User: The target is bacterial adenylyl-sulfate kinase: MLIIFGGLPGSGKSTIAQALALELQTTYLRLDSIEQAIRSASSLPVGADVGPAGYVVLYRIAVDNLRLGRTVIADTVNSIDITRAAFRATAREANRAFIEVEIMCSDKTVHQHRAESRVSTVEGLIPPTWNQIQARKFEPWTPDLRIDTTLLSVEESVMEIMKLVKQVRTDQT

The starting antibody Fv, numbered sequentially along each chain, is: VH: QVQLQESGPGLVKPSQTLSLTCTVSAYSVYQRILYNWIRQHPGKGLEWIGYINTDGRTDYNPSLKSRVTISRDTSKNQFSLKLSSVTAADTAVYYCARRLKYTDFASWGQGTTLTVSS VL: DIQMTQSPSSLSASVGDRVTITCRASQNIFNELAWYQQKPGKVPKPLIYSANKLKSGVPSRFSGSGSGTDFTLTISSLQPEDVATYFCHQYFDDKPTFGAGTKLELK

This is the structural model for those sequences.
């Protein structure tokens, strides 16, 4: 199964995705890690835009792991339909089910505080500013599950996602 | 498991609005679940009318979109179809059906025949 | 919209015959295709999902094959109770479409 995350930086998305990956003992793929590795290996400036390269690498690694029968968590912003459609195609190429989970924070004060106080766990990565996050286009999305981290804890969020995973596996048989 | 049952009038006059209700035995709140209306004209194939999800988001067959409204009442475990300005061409068996997004229709109602009498 | 072209529109066969019915999608739908059986006055009954996977309780004489755009339903040895209309259905996107159906009759 491919578990496809989407959400703005500072929303709590990576915290939930990592907690879920630990609970399910899955393959966890983080776009920020991939893009930072590309910058470092290519001697690009700090914060350089690598275009679609990080996503393309992530899709390919995801297909490989899905074909081995592993569940894969894709941790990306996933802000536009192009990447969303590509994730669905990734799961389909591997002949695996998928779910789409949007993580958001409806309280802008809490969201801003998280974004500005965030310490990156990716070596050498500079987190985006609040202005950069607010300027980021996030196209309207109809996910399978939308989680508001203003309302749900990390543990509660993981439980809701796990219920959906179980339901999708049951309904397909 | 999940059971669906259509209810509504068997006969509607031309130019009126058709109104059908589907009662669901276990209405789920997950957005991945799509509650659909499908119809079948006499001696013909199936035609998808539209769906409503658990958030109230709808999508409709483009050929019917101008005349169709699908709505829900989660307190009664129901969703409804309204089709305006009916003609004899709207005579069909109407089904409600439930699926997960990106899966087949696992649950169907029994169907209700609607006749538009000119 | 994804168009589903189903053929033949009707078919006559004898008990014990091998029957094949085809569907073609207007675009790649991978394996996201289902087959339904409908008897007169009855609701559609799901037979096959994911192009080739049998629903629980469906007799093993039914099989599905294909991927991408071309799909086939096969009945290996026709039984009298298999007289019905058969539909394909794509669920690749959230706007489902159906084949026009194949009426299967006994000779």

All structures and binding effects here are predictions from computer-modelled interfaces, not measurements.

The first mutant is heavy Y102→K in CDR-H3. The tyrosine's contacts are unknown, since the starting design has no reliable placement on the target. Might this variant be expected to bind more poorly?

Expert: Yes, poorer binding is expected. The mutant cannot be placed reliably either, so no contact explains the drop. Heavy Y102 stays.

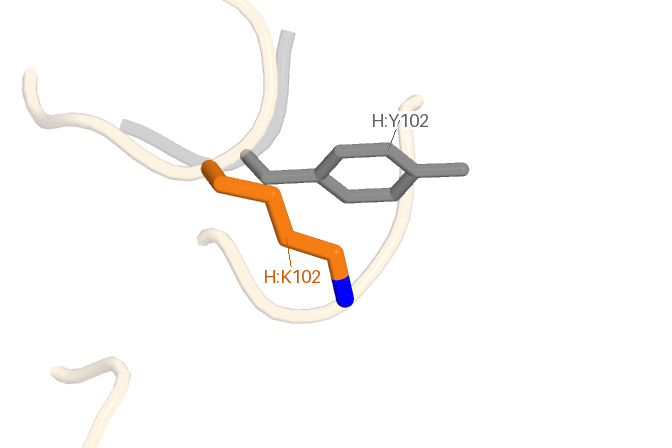
Heavy Y102→K, with the old binder laid onto the new pose and no target residue near enough to draw; close-ups show old side chains gray, new ones orange and target residues blue. Each close-up shows one of several predicted models, with close polar atoms joined by dashes; a bond that most other predictions lack is treated as absent in the text.

User: Light N31, in CDR-L1, likewise has no assignable contacts. True or false: relative to the starting design, light N31→Y would favor binding.

Expert: True, and the predicted gain is large. The antibody now takes a defined pose, with the tyrosine against target loop residue N95. Its broad ring plausibly offers a packing surface that asparagine lacks. This becomes the best design so far.

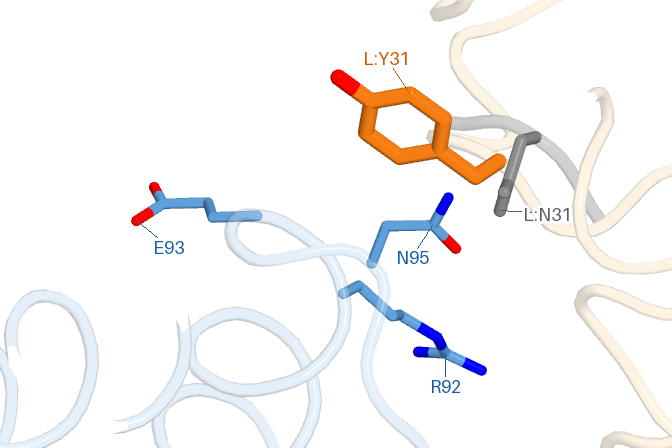
Light N31→Y with target R92, E93 and N95.

User: Heavy Y30 in CDR-H1 rests on target L145, and heavy Y102 on target R88, R92 and F98. Is predicted binding better after heavy Y30→L and heavy Y102→H together, or not?

Expert: Better, yes, and both carry forward. The leucine lies against target E160, while the histidine keeps target F98. Heavy Q31 and L100 gain packing on target L164, though heavy L100 leaves target D171. Heavy R32 trades its salt bridge to target D144 and its hydrogen bond to the target F98 backbone for a backbone-to-backbone bond with D144. Smaller side chains may let the loops settle differently, but neither substitution can be credited alone.

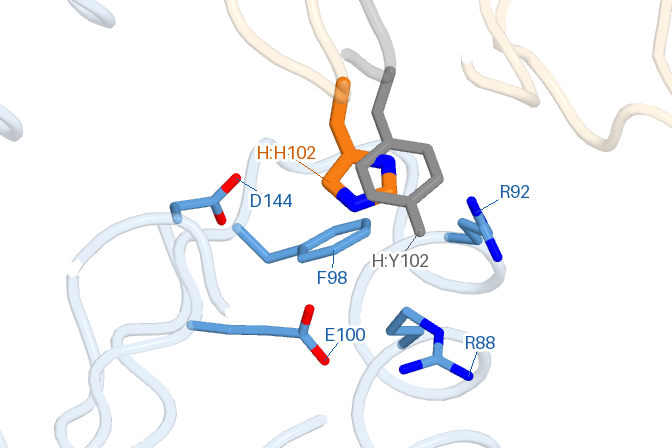
Heavy Y102→H with target R88, R92, F98, E100 and D144.

User: Light E32 in CDR-L1 packs against target R92 and forms a salt bridge with it. Does light E32→D improve predicted binding, or is it a liability?

Expert: It's a predicted liability, so glutamate stays. Aspartate keeps the salt bridge but loses the packing, perhaps because it is a carbon shorter. Salt bridges form from heavy R32 to target D144 and heavy R98 to target D171, but CDR-H1 loses its packing on target E160 and L164 and its backbone bond to D144.

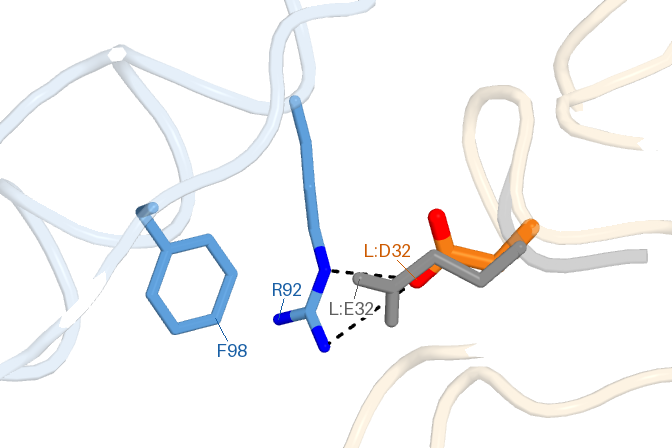
Light E32→D with target R92 and F98.

User: Heavy A106 in CDR-H3 sits against target D171. In your view, does heavy A106→R push predicted affinity up or down?

Expert: Down, so alanine stays. Arginine hydrogen-bonds to the backbone of target D171 and lies along D171 and Q172, yet the CDR-H1 contacts with target E160, L164 and the D144 backbone disappear. Making room for the long side chain may shift the heavy chain.

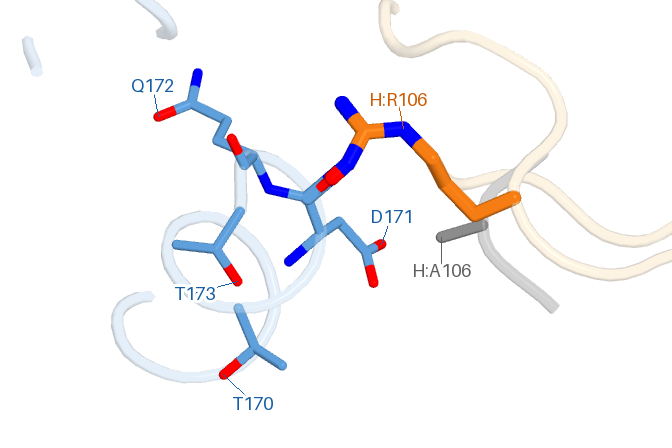
Heavy A106→R with target T170, D171, Q172 and T173.

User: Heavy T103 in CDR-H3 only grazes target V168 and D171. Might the heavy T103→K mutant be expected to bind more poorly?

Expert: Yes, much poorer binding is expected. Lysine merely brushes target Q172, and the contacts don't explain so large a loss. The compact, branched threonine may support the loop's shape, and it stays.

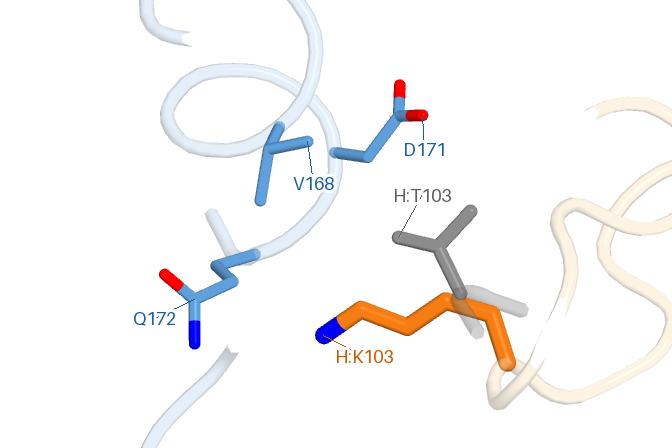
Heavy T103→K with target V168, D171 and Q172.

User: Light F30 in CDR-L1 covers target helix residues R92 and E93, while light E32 pairs with that arginine. True or false: relative to the best design so far, light F30→G with light E32→D would favor binding.

Expert: False; the pair is predicted to disfavor binding heavily and is dropped. No dependable pose remains. Glycine removes the ring and adds flexibility, which probably compounds the cost of the shorter acid, although it is not tested alone.

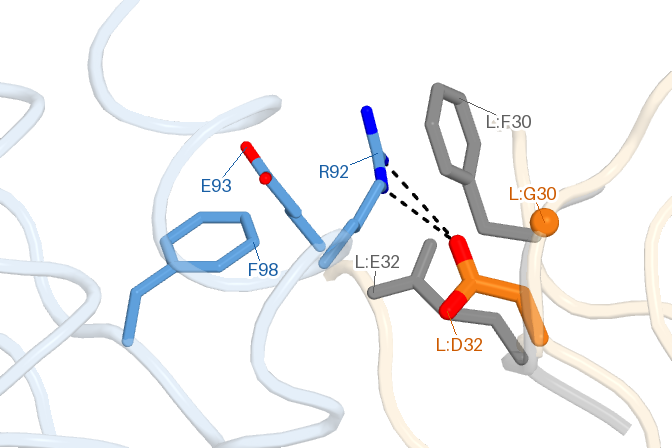
Light F30→G and E32→D with target R92, E93 and F98.

User: Heavy L100 in CDR-H3 nestles against target L164 and V168. Is predicted binding better after heavy L100→T, or not?

Expert: Not better. It's predicted to be worse, and leucine stays. Threonine hydrogen-bonds to target D171 instead. Heavy L30 moves from target E160 to Q167, heavy Q31 leaves target L164, and heavy R32 reverts to its earlier bonds. A small polar residue seems a poor cover for this hydrophobic helix face.

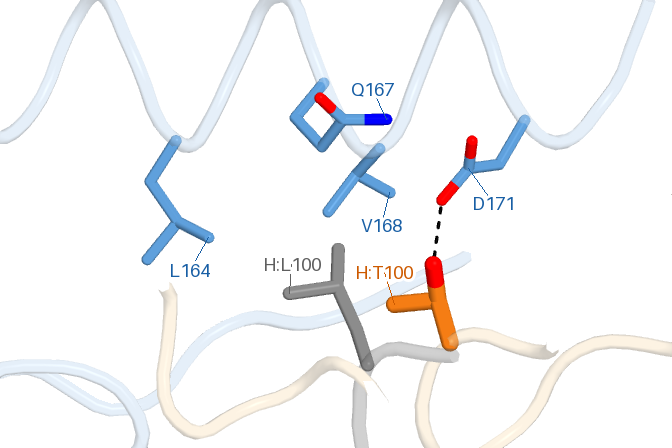
Heavy L100→T with target L164, Q167, V168 and D171.

User: Heavy Q31 in CDR-H1 also touches target L164. Does heavy Q31→I improve predicted binding, or is it a liability?

Expert: It improves predicted binding and is kept. Isoleucine contacts both target K163 and L164, and heavy L100 adds target Q167. A nonpolar side chain likely suits the target's leucine and the hydrocarbon stem of its lysine better than an amide does.

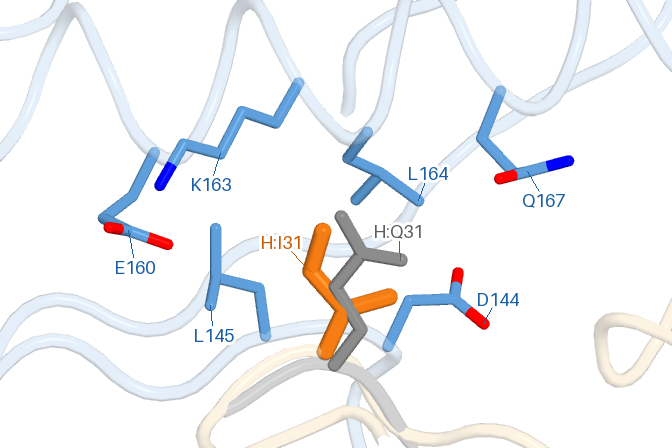
Heavy Q31→I with target D144, L145, E160, K163, L164 and Q167.

User: Heavy K101 in CDR-H3 skims target T142 and D144. Light F92 in CDR-L3 meets target R92 through packing and a backbone hydrogen bond. Would you expect heavy K101→S with light F92→Y to push affinity up or down?

Expert: Up, by the prediction, and both join the best design so far. Serine hydrogen-bonds to target D144, while tyrosine repeats the phenylalanine's contacts. A short hydroxyl group meeting the aspartate is a plausible reason, but the two substitutions' effects cannot be separated.

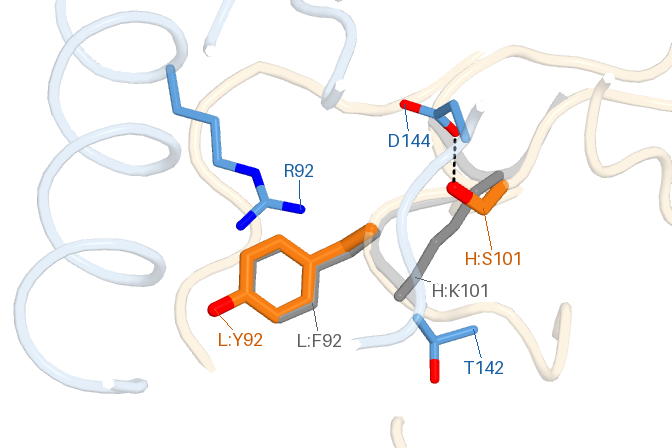
Heavy K101→S and light F92→Y with target R92, T142 and D144.

User: Light F30 still lies over target R92 and E93. Might the light F30→Y mutant be expected to bind more poorly?

Expert: No; predicted binding is similar. Tyrosine covers the same residues, suggesting that the ring does the work and the hydroxyl adds little. Phenylalanine stays.

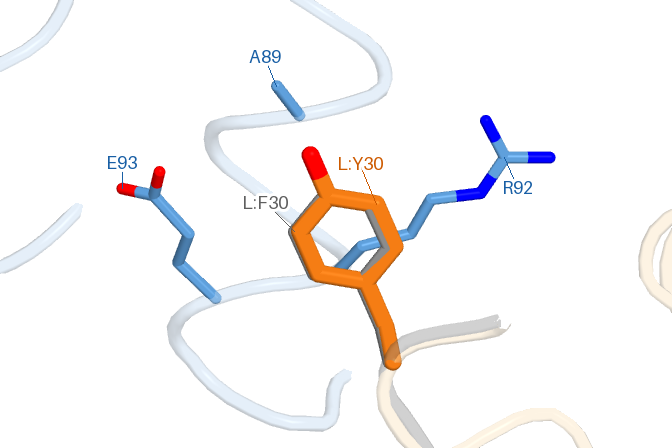
Light F30→Y with target A89, R92 and E93.

User: Heavy L30 leans on target E160. True or false: relative to the best design so far, heavy L30→K would favor binding.

Expert: False; modelled binding is essentially unaffected, and leucine remains. Lysine lies against target E160 without forming a salt bridge, so its hydrocarbon stem may simply stand in for leucine.

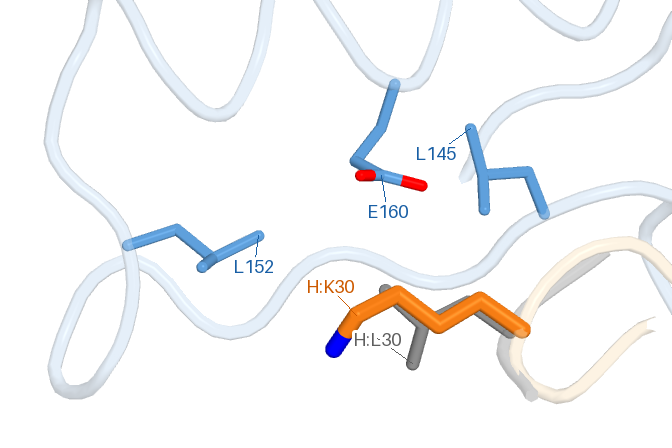
Heavy L30→K with target L145, L152 and E160.

User: Light F30 contacts target R92 and E93, and light E32 has its packing and salt bridge with R92. Is predicted binding better after light F30→Y plus light E32→D, or not?

Expert: Not better; it's about unchanged, and neither is adopted. Tyrosine keeps the ring's contacts, and here aspartate retains both the salt bridge and the packing on target R92. That may be why the shorter acid is tolerated this time, whether owing to the tyrosine or to the substitutions adopted in between.

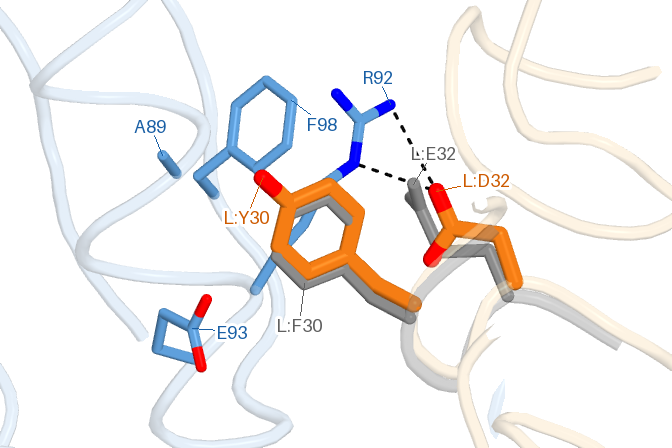
Light F30→Y and E32→D with target A89, R92, E93 and F98.

User: Heavy I33 in CDR-H1 makes only glancing contact with target Q167. Does heavy I33→P improve predicted binding, or is it a liability?

Expert: It's predicted to be a severe liability, so isoleucine stays. Proline has no lasting target contact, and heavy I31 loses target K163. Heavy R32 slides from target T142 to P143 and nears the like-charged target R146, while light K55 picks up target Q172. Proline's constrained backbone probably distorts the loop and displaces its neighbors.

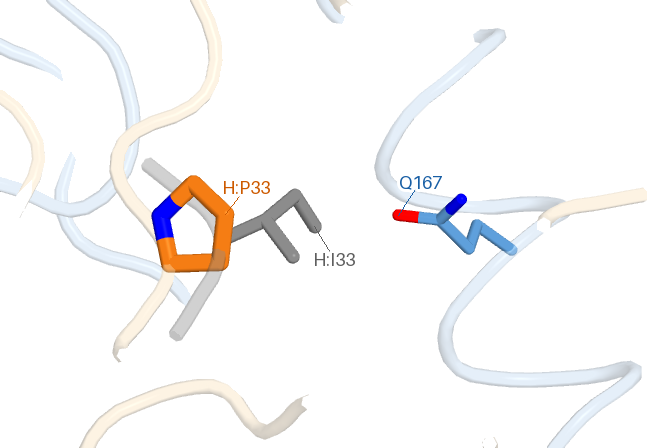
Heavy I33→P with target Q167.

User: Heavy D104 in CDR-H3 just reaches target D171, and light S50 in CDR-L2 has a backbone hydrogen bond to target N95. Do you expect heavy D104→H with light S50→L to move affinity up or down?

Expert: Neither direction, the prediction suggests, so the pair is left out. Histidine bonds to the target D171 backbone and touches Q172, while leucine rests on target N95 and R96. Light K53 swaps its hydrogen bond to target N95 for packing, and light K55 bonds to the target T173 backbone. The gains may just offset the hydrogen bonds lost at N95.

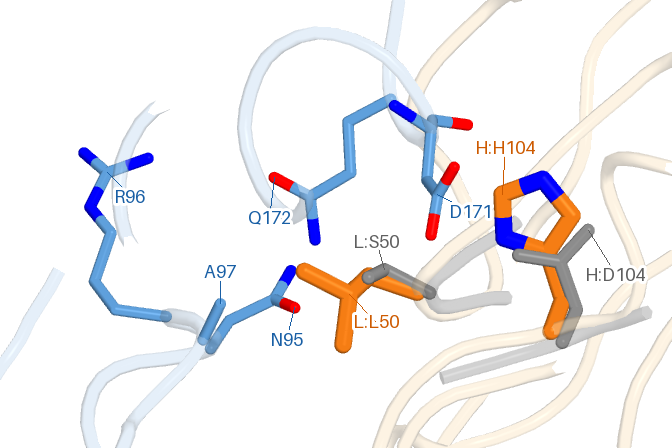
Light S50→L and heavy D104→H with target N95, R96, A97, D171 and Q172.

User: Light D93 in CDR-L3 has no consistent contact with the target. Might the light D93→S mutant be expected to bind more poorly?

Expert: No; similar binding is expected. Serine doesn't engage the target either, which probably explains the indifference. Aspartate stays.

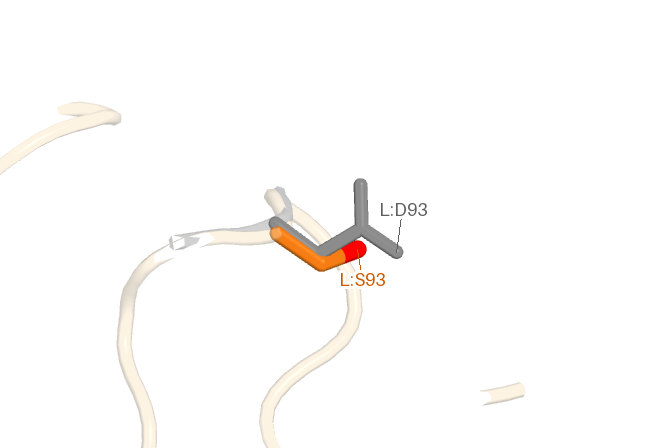
Light D93→S, with no target residue near enough to draw.

User: Light Y31 rests against target N95. True or false: relative to the best design so far, light Y31→D would favor binding.

Expert: False; predicted binding is far worse, and tyrosine stays. Aspartate forms a salt bridge with target R92, but light E32 loses its packing there, and light S50 and N52 lose their hydrogen bonds to target N95. As with the original asparagine, a small polar residue seems unable to hold the light chain against the N95 loop.

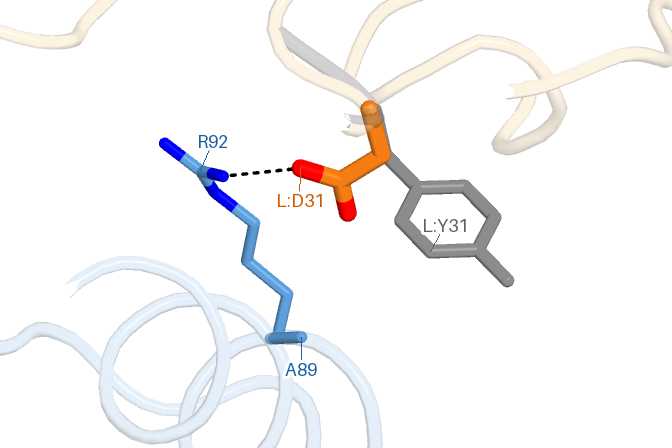
Light Y31→D with target A89 and R92, the old binder laid onto the new pose.

User: Which design is best overall?

Expert: It combines heavy Y30→L, Q31→I, K101→S and Y102→H with light N31→Y and F92→Y. It has a confidently modelled interface and is predicted to bind far better than the start.

Its sequence is: VH: QVQLQESGPGLVKPSQTLSLTCTVSAYSVLIRILYNWIRQHPGKGLEWIGYINTDGRTDYNPSLKSRVTISRDTSKNQFSLKLSSVTAADTAVYYCARRLSHTDFASWGQGTTLTVSS VL: DIQMTQSPSSLSASVGDRVTITCRASQNIFYELAWYQQKPGKVPKPLIYSANKLKSGVPSRFSGSGSGTDFTLTISSLQPEDVATYFCHQYYDDKPTFGAGTKLELK

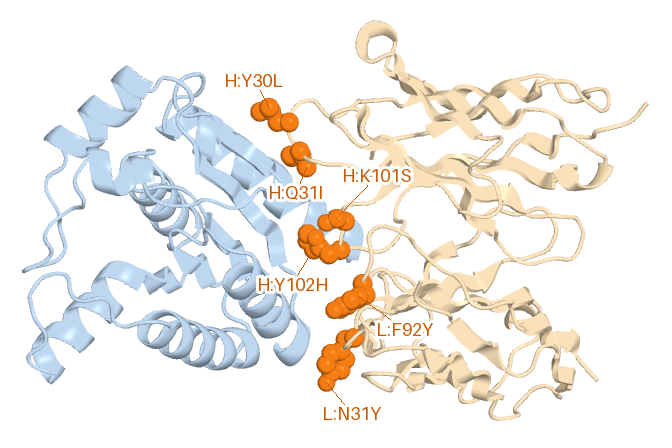
The whole final complex, with the target pale blue, the binder pale orange and side chains that differ from the start as orange spheres.

User: What does this target want from a binder?

Expert: The predictions most clearly favor tyrosine at light 31 against target N95, accompanied by hydrogen bonds from light S50, N52 and K53. Around target R92, they favor aromatic rings at light 30 and 92 and an acid at light 32 that both packs and pairs, with glutamate the more dependable choice.

On the target helix around L164, they favor hydrophobic side chains at heavy 31 and 100, while heavy 30 accepts leucine or lysine. Target D144 is met by the heavy R32 backbone and heavy S101, and target F98 by heavy H102, though the serine and histidine each arrive with a second substitution.

The predictions argue against small residues replacing the rings at light 30 and 31, threonine at heavy 100, proline at heavy 33, and long positive side chains at heavy 102, 103 or 106. An added salt bridge or hydrogen bond is not expected to help when it displaces the packing and backbone bonds already in place.